A Helical Minibinder Against a Bacterial Deoxynucleoside Kinase Domain Protein

The target is a bacterial protein containing a deoxynucleoside kinase domain. All structures and binding effects described here are computed; none is measured.

Target sequence: MRCVFVGLEYSGKSTLIDLLTAYYRQRSLRVHGDDHFTIPDSTLSPESRAAYVDYPNDVKERLQRMQLQYHVEVMRNYDHVMIAGWHIEEAIYSEMYGEDPENPYYPRYAYRHQRLYEVQVLESRLPDVVLIHVTASDDKIRARMAEQPHQYPIIKSDDVPELRQRFAAEVDKSLFTHKGLLVEIDTTDSTPQQSLDELLGKTEPLITQGELALRHLPVPEGPYDVVYENGERRMVPKSE

Starting binder, 74 residues: SEKLELFALTLEYLAETLQNYGGGQETIERLVAAAKQFTPDEKKEARKILDDFIEKYKDDPDVVAQAKYIKSFA

In silico complex, binder last:
Amino acid sequence: MRCVFVGLEYSGKSTLIDLLTAYYRQRSLRVHGDDHFTIPDSTLSPESRAAYVDYPNDVKERLQRMQLQYHVEVMRNYDHVMIAGWHIEEAIYSEMYGEDPENPYYPRYAYRHQRLYEVQVLESRLPDVVLIHVTASDDKIRARMAEQPHQYPIIKSDDVPELRQRFAAEVDKSLFTHKGLLVEIDTTDSTPQQSLDELLGKTEPLITQGELALRHLPVPEGPYDVVYENGERRMVPKSE
Amino acid sequence: SEKLELFALTLEYLAETLQNYGGGQETIERLVAAAKQFTPDEKKEARKILDDFIEKYKDDPDVVAQAKYIKSFA
């Protein structure tokens, strides 16, 4: 299943992504996961990701714009993909917070050409992506913000009602919504496991018989082992 | 057998993936792994399934090329 998760910060989106990733990995599926806000984590060292905060703003904006296209290719090349945010969250948070120097989305979309481009060009290349919209009540969002504040928060408590409306509007504009590929998960009164069970139940009818059959075929052995010799990383062919 | 039915269904999924996305690397790798692990009798049936599949998709050179690649391991 190829999917994009969207939802307000503190909606429980990241917890669901982690749980679904673990669920698929327990079934020997190769899952590619990425967040639109960050550069692909599988290709950067922890040191480089930490240094990203200090990159020039124009470089960061350029990389984020390129990442929208990169995620199209990731979703085309892999069978099991979980992208967080993508063009939907980028549009919402950049419009709301892209001029605030204290916000992680500063500066964003100042030179963005068209909103229509992202829906018509990006989504039209992806015929079967599942859009997963994760929500919680305004009171629950605000309670989570107060109890466990993020180090670099995006949203403001007073903005939660407007952000809810903006997410609903962007989800309604998506081509995936009108193809019957929208799944909505409200985490307000659910445990993380209950939310995962609901997500699995709602996505099961969207999985084809061919994709289900794939999950039962043998997993190929990787051609190499990774070994460390004298502090150097080496790729060694497996003996067969 | 169930293994051969899963193989045939996964070939149809590969054709859909190639036609819609042009990708499917994991699907190809799993089909190859299955073809290698079949018994001699299962390999005989898998080659027949692949021949029927190649005829079905004969007008799609990318699908045919991948099916012939997978068949080389059966």
């Amino acid at each position: 299943m190829r999917c994009v998760f969207v939802g307000l910060e503190y909606s429980g989106k990241s917890t669901l992504i982690d749980l679904l990733t673990a669920y698929y990995r327990q079934r020997s599926l190769r899952v590619h996961g990425d967040d639109h806000f960050t550069i692909p984590d599988s290709t950067l060292s922890p040191e480089s990701r930490a240094a990203y905060v200090d990159y020039p703003n124009d470089v960061k904006e350029r990389l984020q714009r390129m990442q929208l296209q990169y995620h199209v290719e990731v979703m085309r090349n892999y069978d099991h993909v979980m992208i967080a945010g993508w063009h939907i969250e980028e549009a919402i948070y950049s419009e709301m917070y892209g001029e605030d120097p204290e916000n992680p989305y500063y500066p964003r979309y100042a030179y963005r050409h068209q909103r229509l481009y992202e829906v018509q060009v990006l989504e039209s290349r992806l015929p079967d992506v599942v859009l997963i919209h994760v929500t919680a009540s305004d009171d629950k969002i605000r309670a989570r913000m107060a109890e466990q504040p993020h180090q670099y928060p995006i949203i403001k408590s007073d903005d939660v009602p407007e952000l809810r409306q903006r997410f609903a509007a962007e989800v309604d504009k998506s081509l995936f919504t009108h193809k019957g590929l929208l799944v909505e998960i409200d985490t307000t009164d659910s445990t993380p496991q209950q939310s995962l069970d609901e997500l699995l139940g709602k996505t099961e009818p969207l999985i084809t018989q061919g994709e289900l059959a794939l999950r039962h075929l043998p997993v190929p052995e990787g051609p190499y082992d990774v070994v460390y010799e004298n502090g150097e990383r080496r790729m060694v062919p497996k003996s067969e | 057998s169930e293994k051969l039915e899963l193989f045939a269904l996964t070939l149809e999924y590969l054709a859909e993936t190639l036609q819609n996305y042009g990708g499917g690397q994991e699907t190809i790798e799993r089909l190859v792994a299955a073809a290698k692990q079949f018994t001699p009798d299962e390999k005989k049936e898998a080659r027949k399934i692949l021949d029927d599949f190649i005829e079905k998709y004969k007008d799609d050179p990318d699908v045919v090329a991948q099916a012939k690649y997978i068949k080389s391991f059966a």

One side of the target site is a helix and loop bearing the nonpolar Ala213, Leu214, Leu217, Pro218 and Pro220. The other is more polar, with Arg2, Arg30, Arg76, Asp79 and Asp128. The binder meets them with its first two helices. Each design is compared with the parent sequence, meaning the best so far.

Taken as a pair, Thr10Ala/Gln25Asp appears to favor binding. In the binder's first helix, Ala10 gives up threonine's hydrogen bond to the target's Leu214 backbone and rests against Ala213 and Leu217. In the second helix, Gln25 has no steady contact, whereas Asp25 forms a salt bridge with target Arg30 and hydrogen bonds to His32 and nearby backbone. These bonds may outweigh the lost one, though neither edit is tested alone. Both are kept.

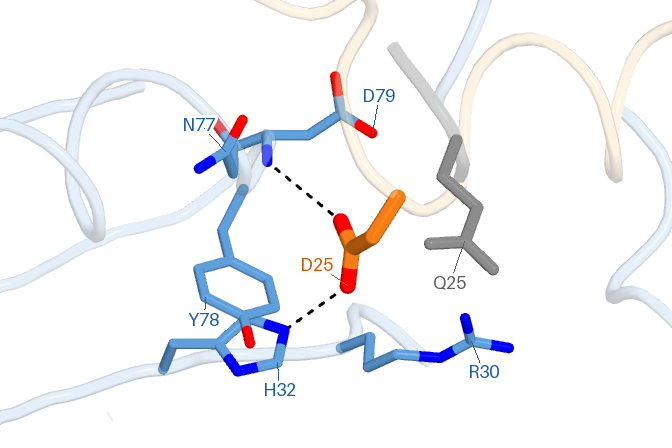
Gln25Asp, with the old side chain gray, the new one orange, and target Arg30, His32, Asn77, Tyr78 and Asp79 blue. These views use one predicted model apiece and draw its polar contacts as dashes; only those that persist from model to model count as bonds in the text.

Modeling suggests that, upon Leu6Asn/Gly23Asn, the binder gains considerable affinity. In the first helix, Asn6 keeps leucine's contact with target Ala213 but loses His216. In the following loop, Asn23 replaces an unengaged glycine, hydrogen bonding to the target's Arg76 backbone and touching Asn77. This added anchor is a plausible contributor, and both edits carry forward.

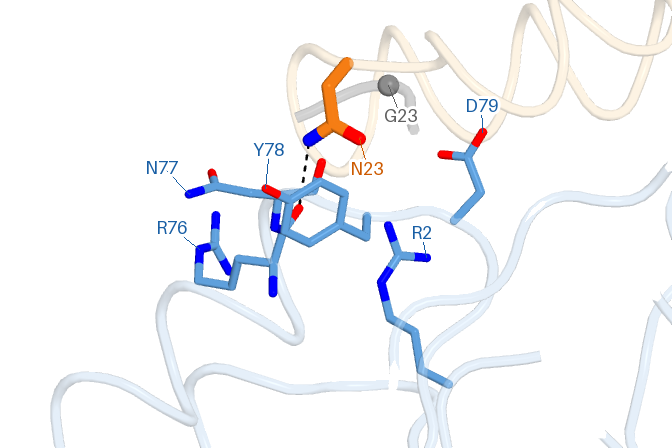
Gly23Asn beside target Arg2, Arg76, Asn77 and Asp79.

Against the target, the Tyr21Asp/Asn23Gly variant is predicted to perform far worse than the parent sequence. Binder Tyr21, late in the first helix, lies against target Arg2, Arg76, Pro127 and Asp128 and hydrogen bonds to Asp128. The short aspartate only grazes Arg76. Gly23 bonds to target Arg76 through its backbone but loses Asn77. Lost packing at both positions probably matters, and the edits are dropped.

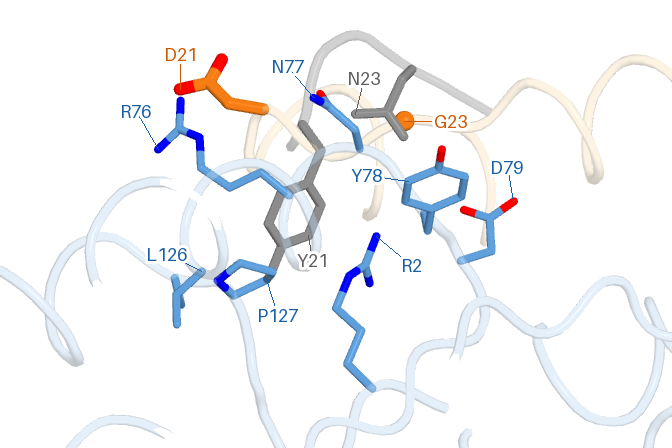
Tyr21Asp/Asn23Gly with target Arg2, Arg76, Asn77 and Pro127.

The Tyr13Lys/Tyr21Trp variant should bind much less tightly than the parent sequence. In the first helix, Lys13 preserves tyrosine's contacts with target Gly210, Glu211 and Leu214 and adds a salt bridge to Asp79. Trp21, however, engages only target Arg76, suggesting that the larger ring fits poorly where tyrosine sits. Neither edit is kept.

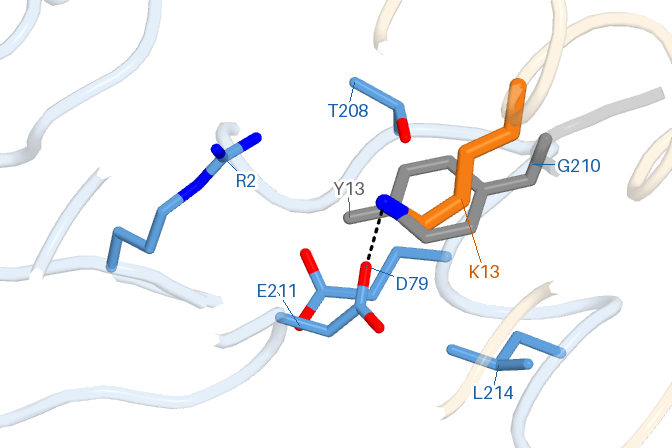
Tyr13Lys among target Asp79, Gly210, Glu211 and Leu214.

If the binder acquires Ala33Ser/Gln37His, the complex is expected to be less stable. Both positions face the target's proline-rich loop from the second helix. Ser33 only brushes target Pro220, against which alanine packs, and His37 keeps glutamine's contact with Pro220 but loses Pro218. Proline rings offer mainly nonpolar surface, which these replacements seem to cover less well. The parent sequence stands.

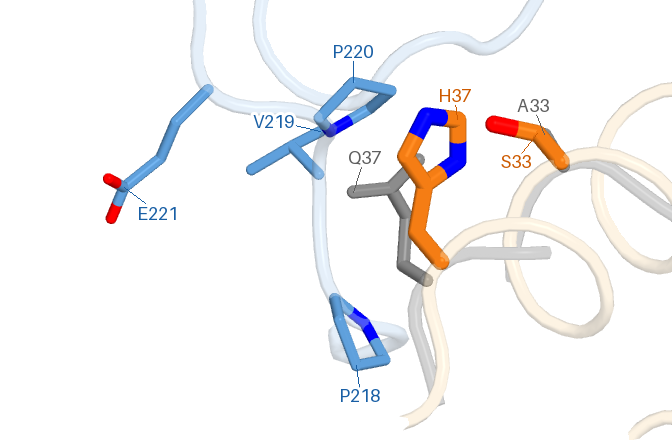
Ala33Ser/Gln37His opposite target Pro218, Val219 and Pro220.

Taken together, the edits Phe7Trp/Glu26Arg appear to disfavor binding. Either ring at position 7, in the first helix, touches target Leu217. In the second helix, reversing the charge at position 26 trades one like-charged neighbor, target Asp79, for another, target Arg30. Repulsion between the arginines may contribute, as may the packing lost along target Leu217, Pro218 and Pro220. The design is set aside.

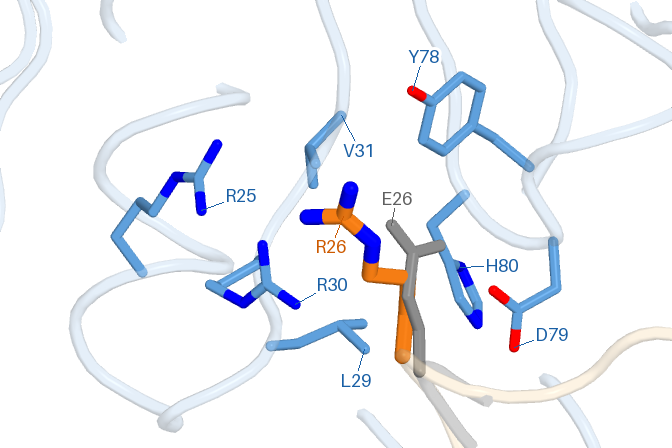
Glu26Arg near target Arg30, Tyr78, Asp79 and His80.

Modeling suggests that Tyr13Glu/Gly24Ala costs the binder affinity. Glu13 gains a hydrogen bond to target Thr208, but loses the ring's contact with Leu214 and brings negative charge close to Glu211, probably a poor exchange. Loop position 24 makes only glancing contact with target Asp79, before and after. Neither edit carries forward.

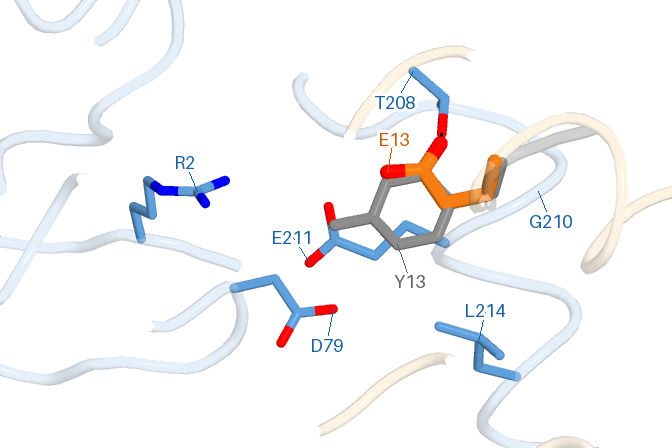
Tyr13Glu with target Thr208, Gly210, Glu211 and Leu214.

The Ala10Phe/Arg30Phe variant is predicted to fare far worse against the target than the parent sequence. In the parent, Ala10 touches target Leu214, while binder Arg30, in the second helix, hydrogen bonds to the backbones of target Arg27, Leu217 and Pro218. The variant cannot be placed reliably, so its contacts are unknown. Phenylalanine may crowd position 10, and its side chain cannot make arginine's hydrogen bonds. Both edits are dropped.

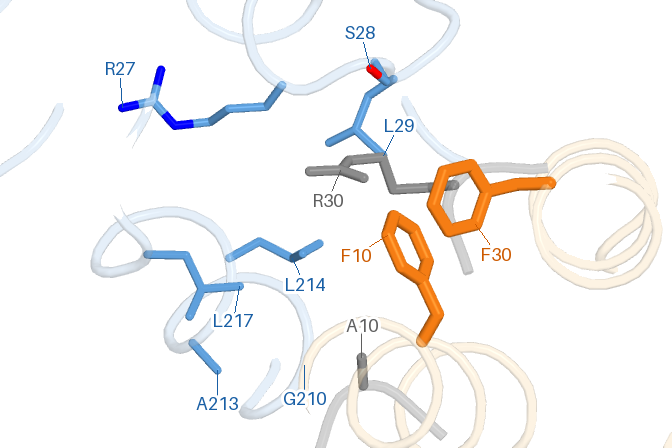
Ala10Phe/Arg30Phe with target Arg27, Ser28, Ala213, Leu214 and Leu217.

The Ala10Lys/Tyr21Lys variant should bind far more weakly than the parent sequence. Its position on the target is also uncertain. Long, charged side chains plausibly suit neither alanine's place beside target Leu214 nor tyrosine's beside the positive Arg2 and Arg76. The parent sequence is unchanged.

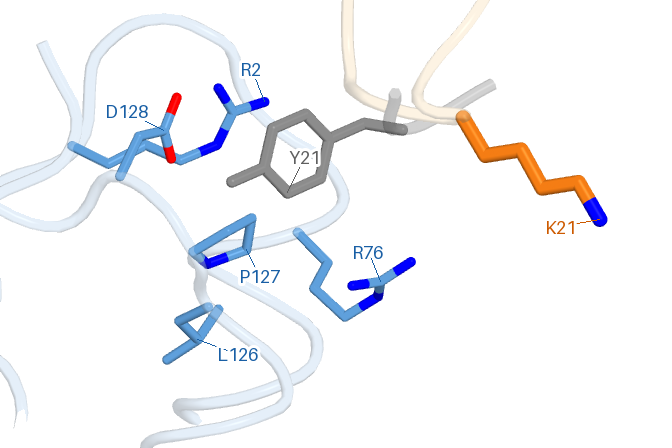
Tyr21Lys, laid onto the earlier design's pose, with target Arg2, Arg76, Pro127 and Asp128.

Assuming the binder acquires Thr17Ser/Arg30Lys, the complex is expected to be much less stable. In the first helix, Ser17 loses threonine's faint contact with target Arg2. Binder Lys30 still bonds to the backbones of target Arg27 and Leu217, but loses the bond to Pro218 and the contact with Ser28. Arginine's broad guanidinium group may bridge backbone carbonyls better than an amine, although these modest changes do not fully explain so large an effect. Neither edit is kept.

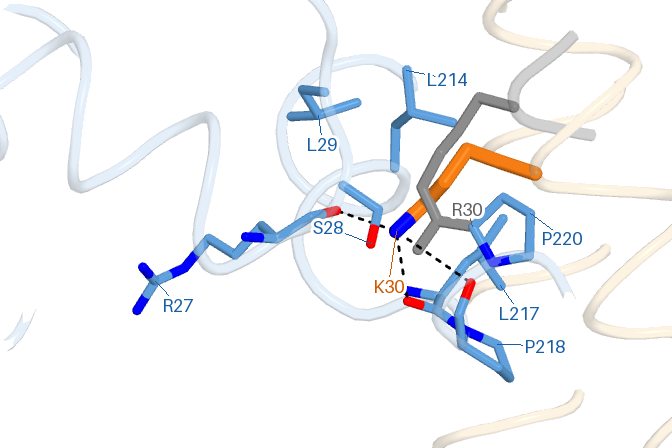
Arg30Lys among target Arg27, Ser28, Leu214, Leu217 and Pro218.

As a pair, Thr27Ala/Ala65Lys appears to favor binding. In the second helix, Ala27 gives up threonine's hydrogen bonds to target Asp79 and only skims Asp79 and Leu214. Position 65, in the fourth helix, has no lasting target contact in either form. Elsewhere, binder Tyr13 gains a hydrogen bond to Asp79, and binder Leu9 and Ala10 reach target Gln209 and Leu217, respectively. The smaller side chain may let the helices settle differently, but an indirect effect of Lys65 cannot be excluded. Both edits join the parent sequence.

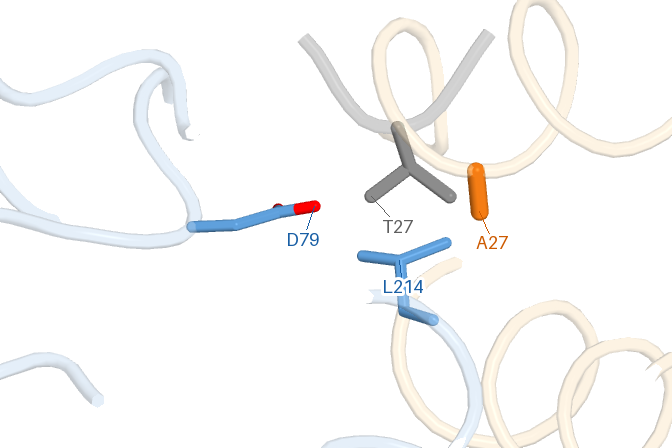
Thr27Ala beside target Asp79 and Leu214.

Modeling suggests that, upon Tyr13Leu/Tyr21Phe, the binder loses considerable affinity. Leu13 still meets target Gly210 and Leu214, but loses Glu211 and the hydrogen bond to Asp79. Phe21 stays against target Arg2, Arg76 and Pro127, but loses Leu126 and the bonds to Arg76 and Asp128. Each edit removes a hydroxyl, suggesting that nonpolar packing alone is a poor substitute. The design is set aside.

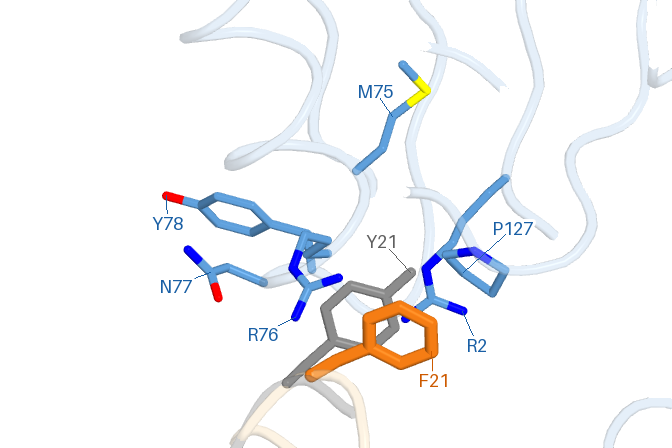
Tyr21Phe, with the old binder laid onto the new pose, near target Arg2, Arg76 and Pro127.

Against the target, the Thr39Ser/Tyr69Phe variant is predicted to perform about on par with the parent sequence. Loop position 39 makes no steady contact either way. In the fourth helix, Phe69 newly meets target Arg233, Arg234 and Met235, but these contacts near the chain's end bring no evident benefit. The parent sequence stands.

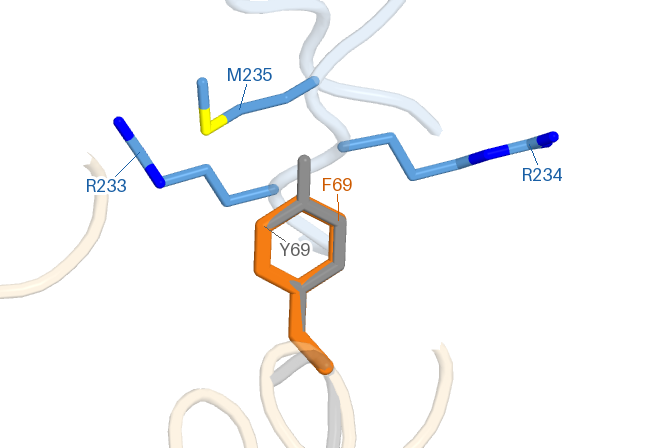
Tyr69Phe, with the old binder laid onto the new pose, beside target Arg233, Arg234 and Met235.

The Asn20Met/Glu26Gln variant should bind about as well as the parent sequence. In the first helix, Met20 touches target Pro127, as asparagine does. Gln26 keeps the hydrogen bond to the target's Arg30 backbone and bonds to Asp79 instead of His80. Relief of charge repulsion with Asp79 may be offset by contacts lost at binder Tyr13 and Tyr21. The edits are not adopted.

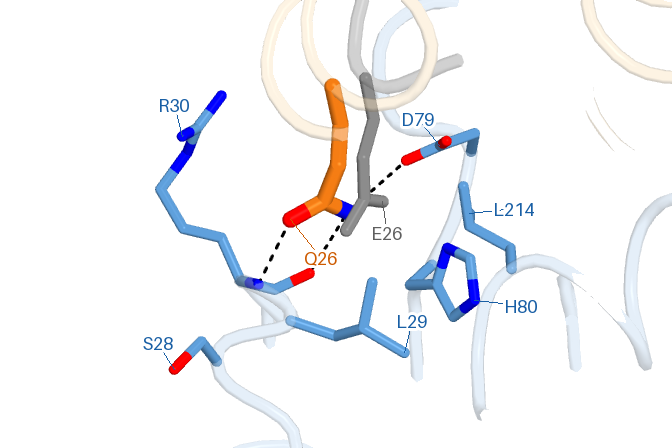
Glu26Gln with target Leu29, Arg30, Asp79 and His80.

If the binder acquires Tyr21Phe/Ala27Trp, the complex is expected to be far less stable. No dependable bound arrangement emerges, so any explanation is tentative. Phe21 lacks the hydroxyl that can bond to target Asp128, and Trp27 may be too bulky for the space beside target Asp79 and Leu214. Both edits are dropped.

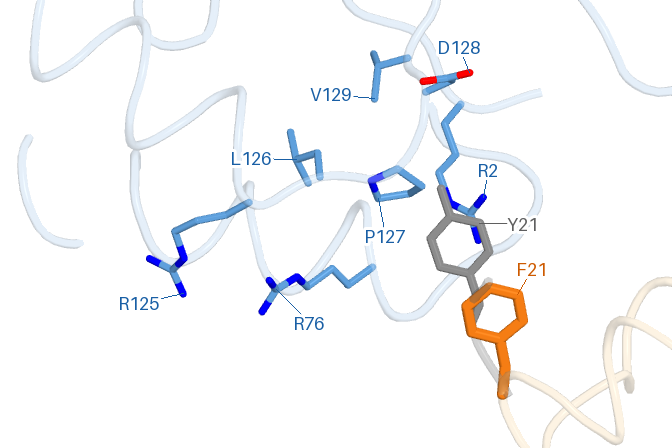
Tyr21Phe with target Arg2, Arg76, Leu126, Pro127 and Asp128.

The best design overall carries Leu6Asn/Thr10Ala/Gly23Asn/Gln25Asp/Thr27Ala/Ala65Lys. It is predicted to bind far better than the starting binder, and its interface is modeled with confidence.

Final sequence: SEKLENFALALEYLAETLQNYGNGDEAIERLVAAAKQFTPDEKKEARKILDDFIEKYKDDPDVVKQAKYIKSFA

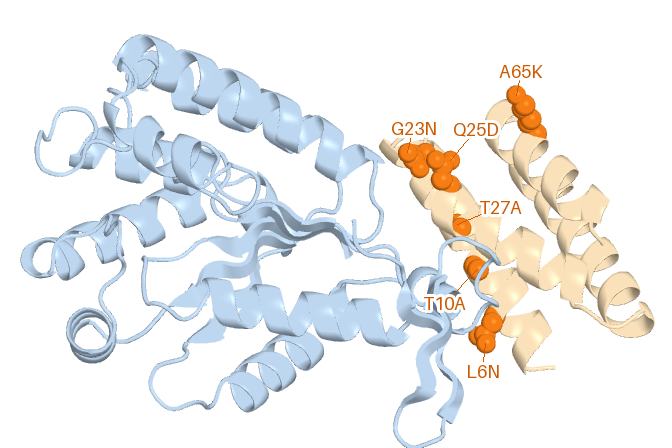
The final complex, with the target pale blue, the binder pale orange and the side chains that differ from the start as orange spheres.

For this target, the predictions favor an interface built on the binder's Tyr13, Tyr21 and Arg30, though paired edits leave individual contributions uncertain. Each tyrosine combines ring packing with hydrogen bonding to a target aspartate, Tyr13 to Asp79 and Tyr21 to Asp128. Binder Arg30 bonds to target backbone while lying along Leu214 and Leu217. Around these, the predictions favor small side chains at binder positions 10 and 27, and Ala33 and Gln37 against the target's prolines. Asn6, Asn23 and Asp25 accompany predicted gains, although the early contacts of the latter two are not evident in the final model. Methionine at 20 and glutamine at 26 appear tolerated together. The predictions disfavor designs that replace either interface tyrosine, even with another aromatic residue, exchange binder Arg30, even for lysine, put bulk at 10 or 27, or place a positive charge at 26 beside the target's Arg30.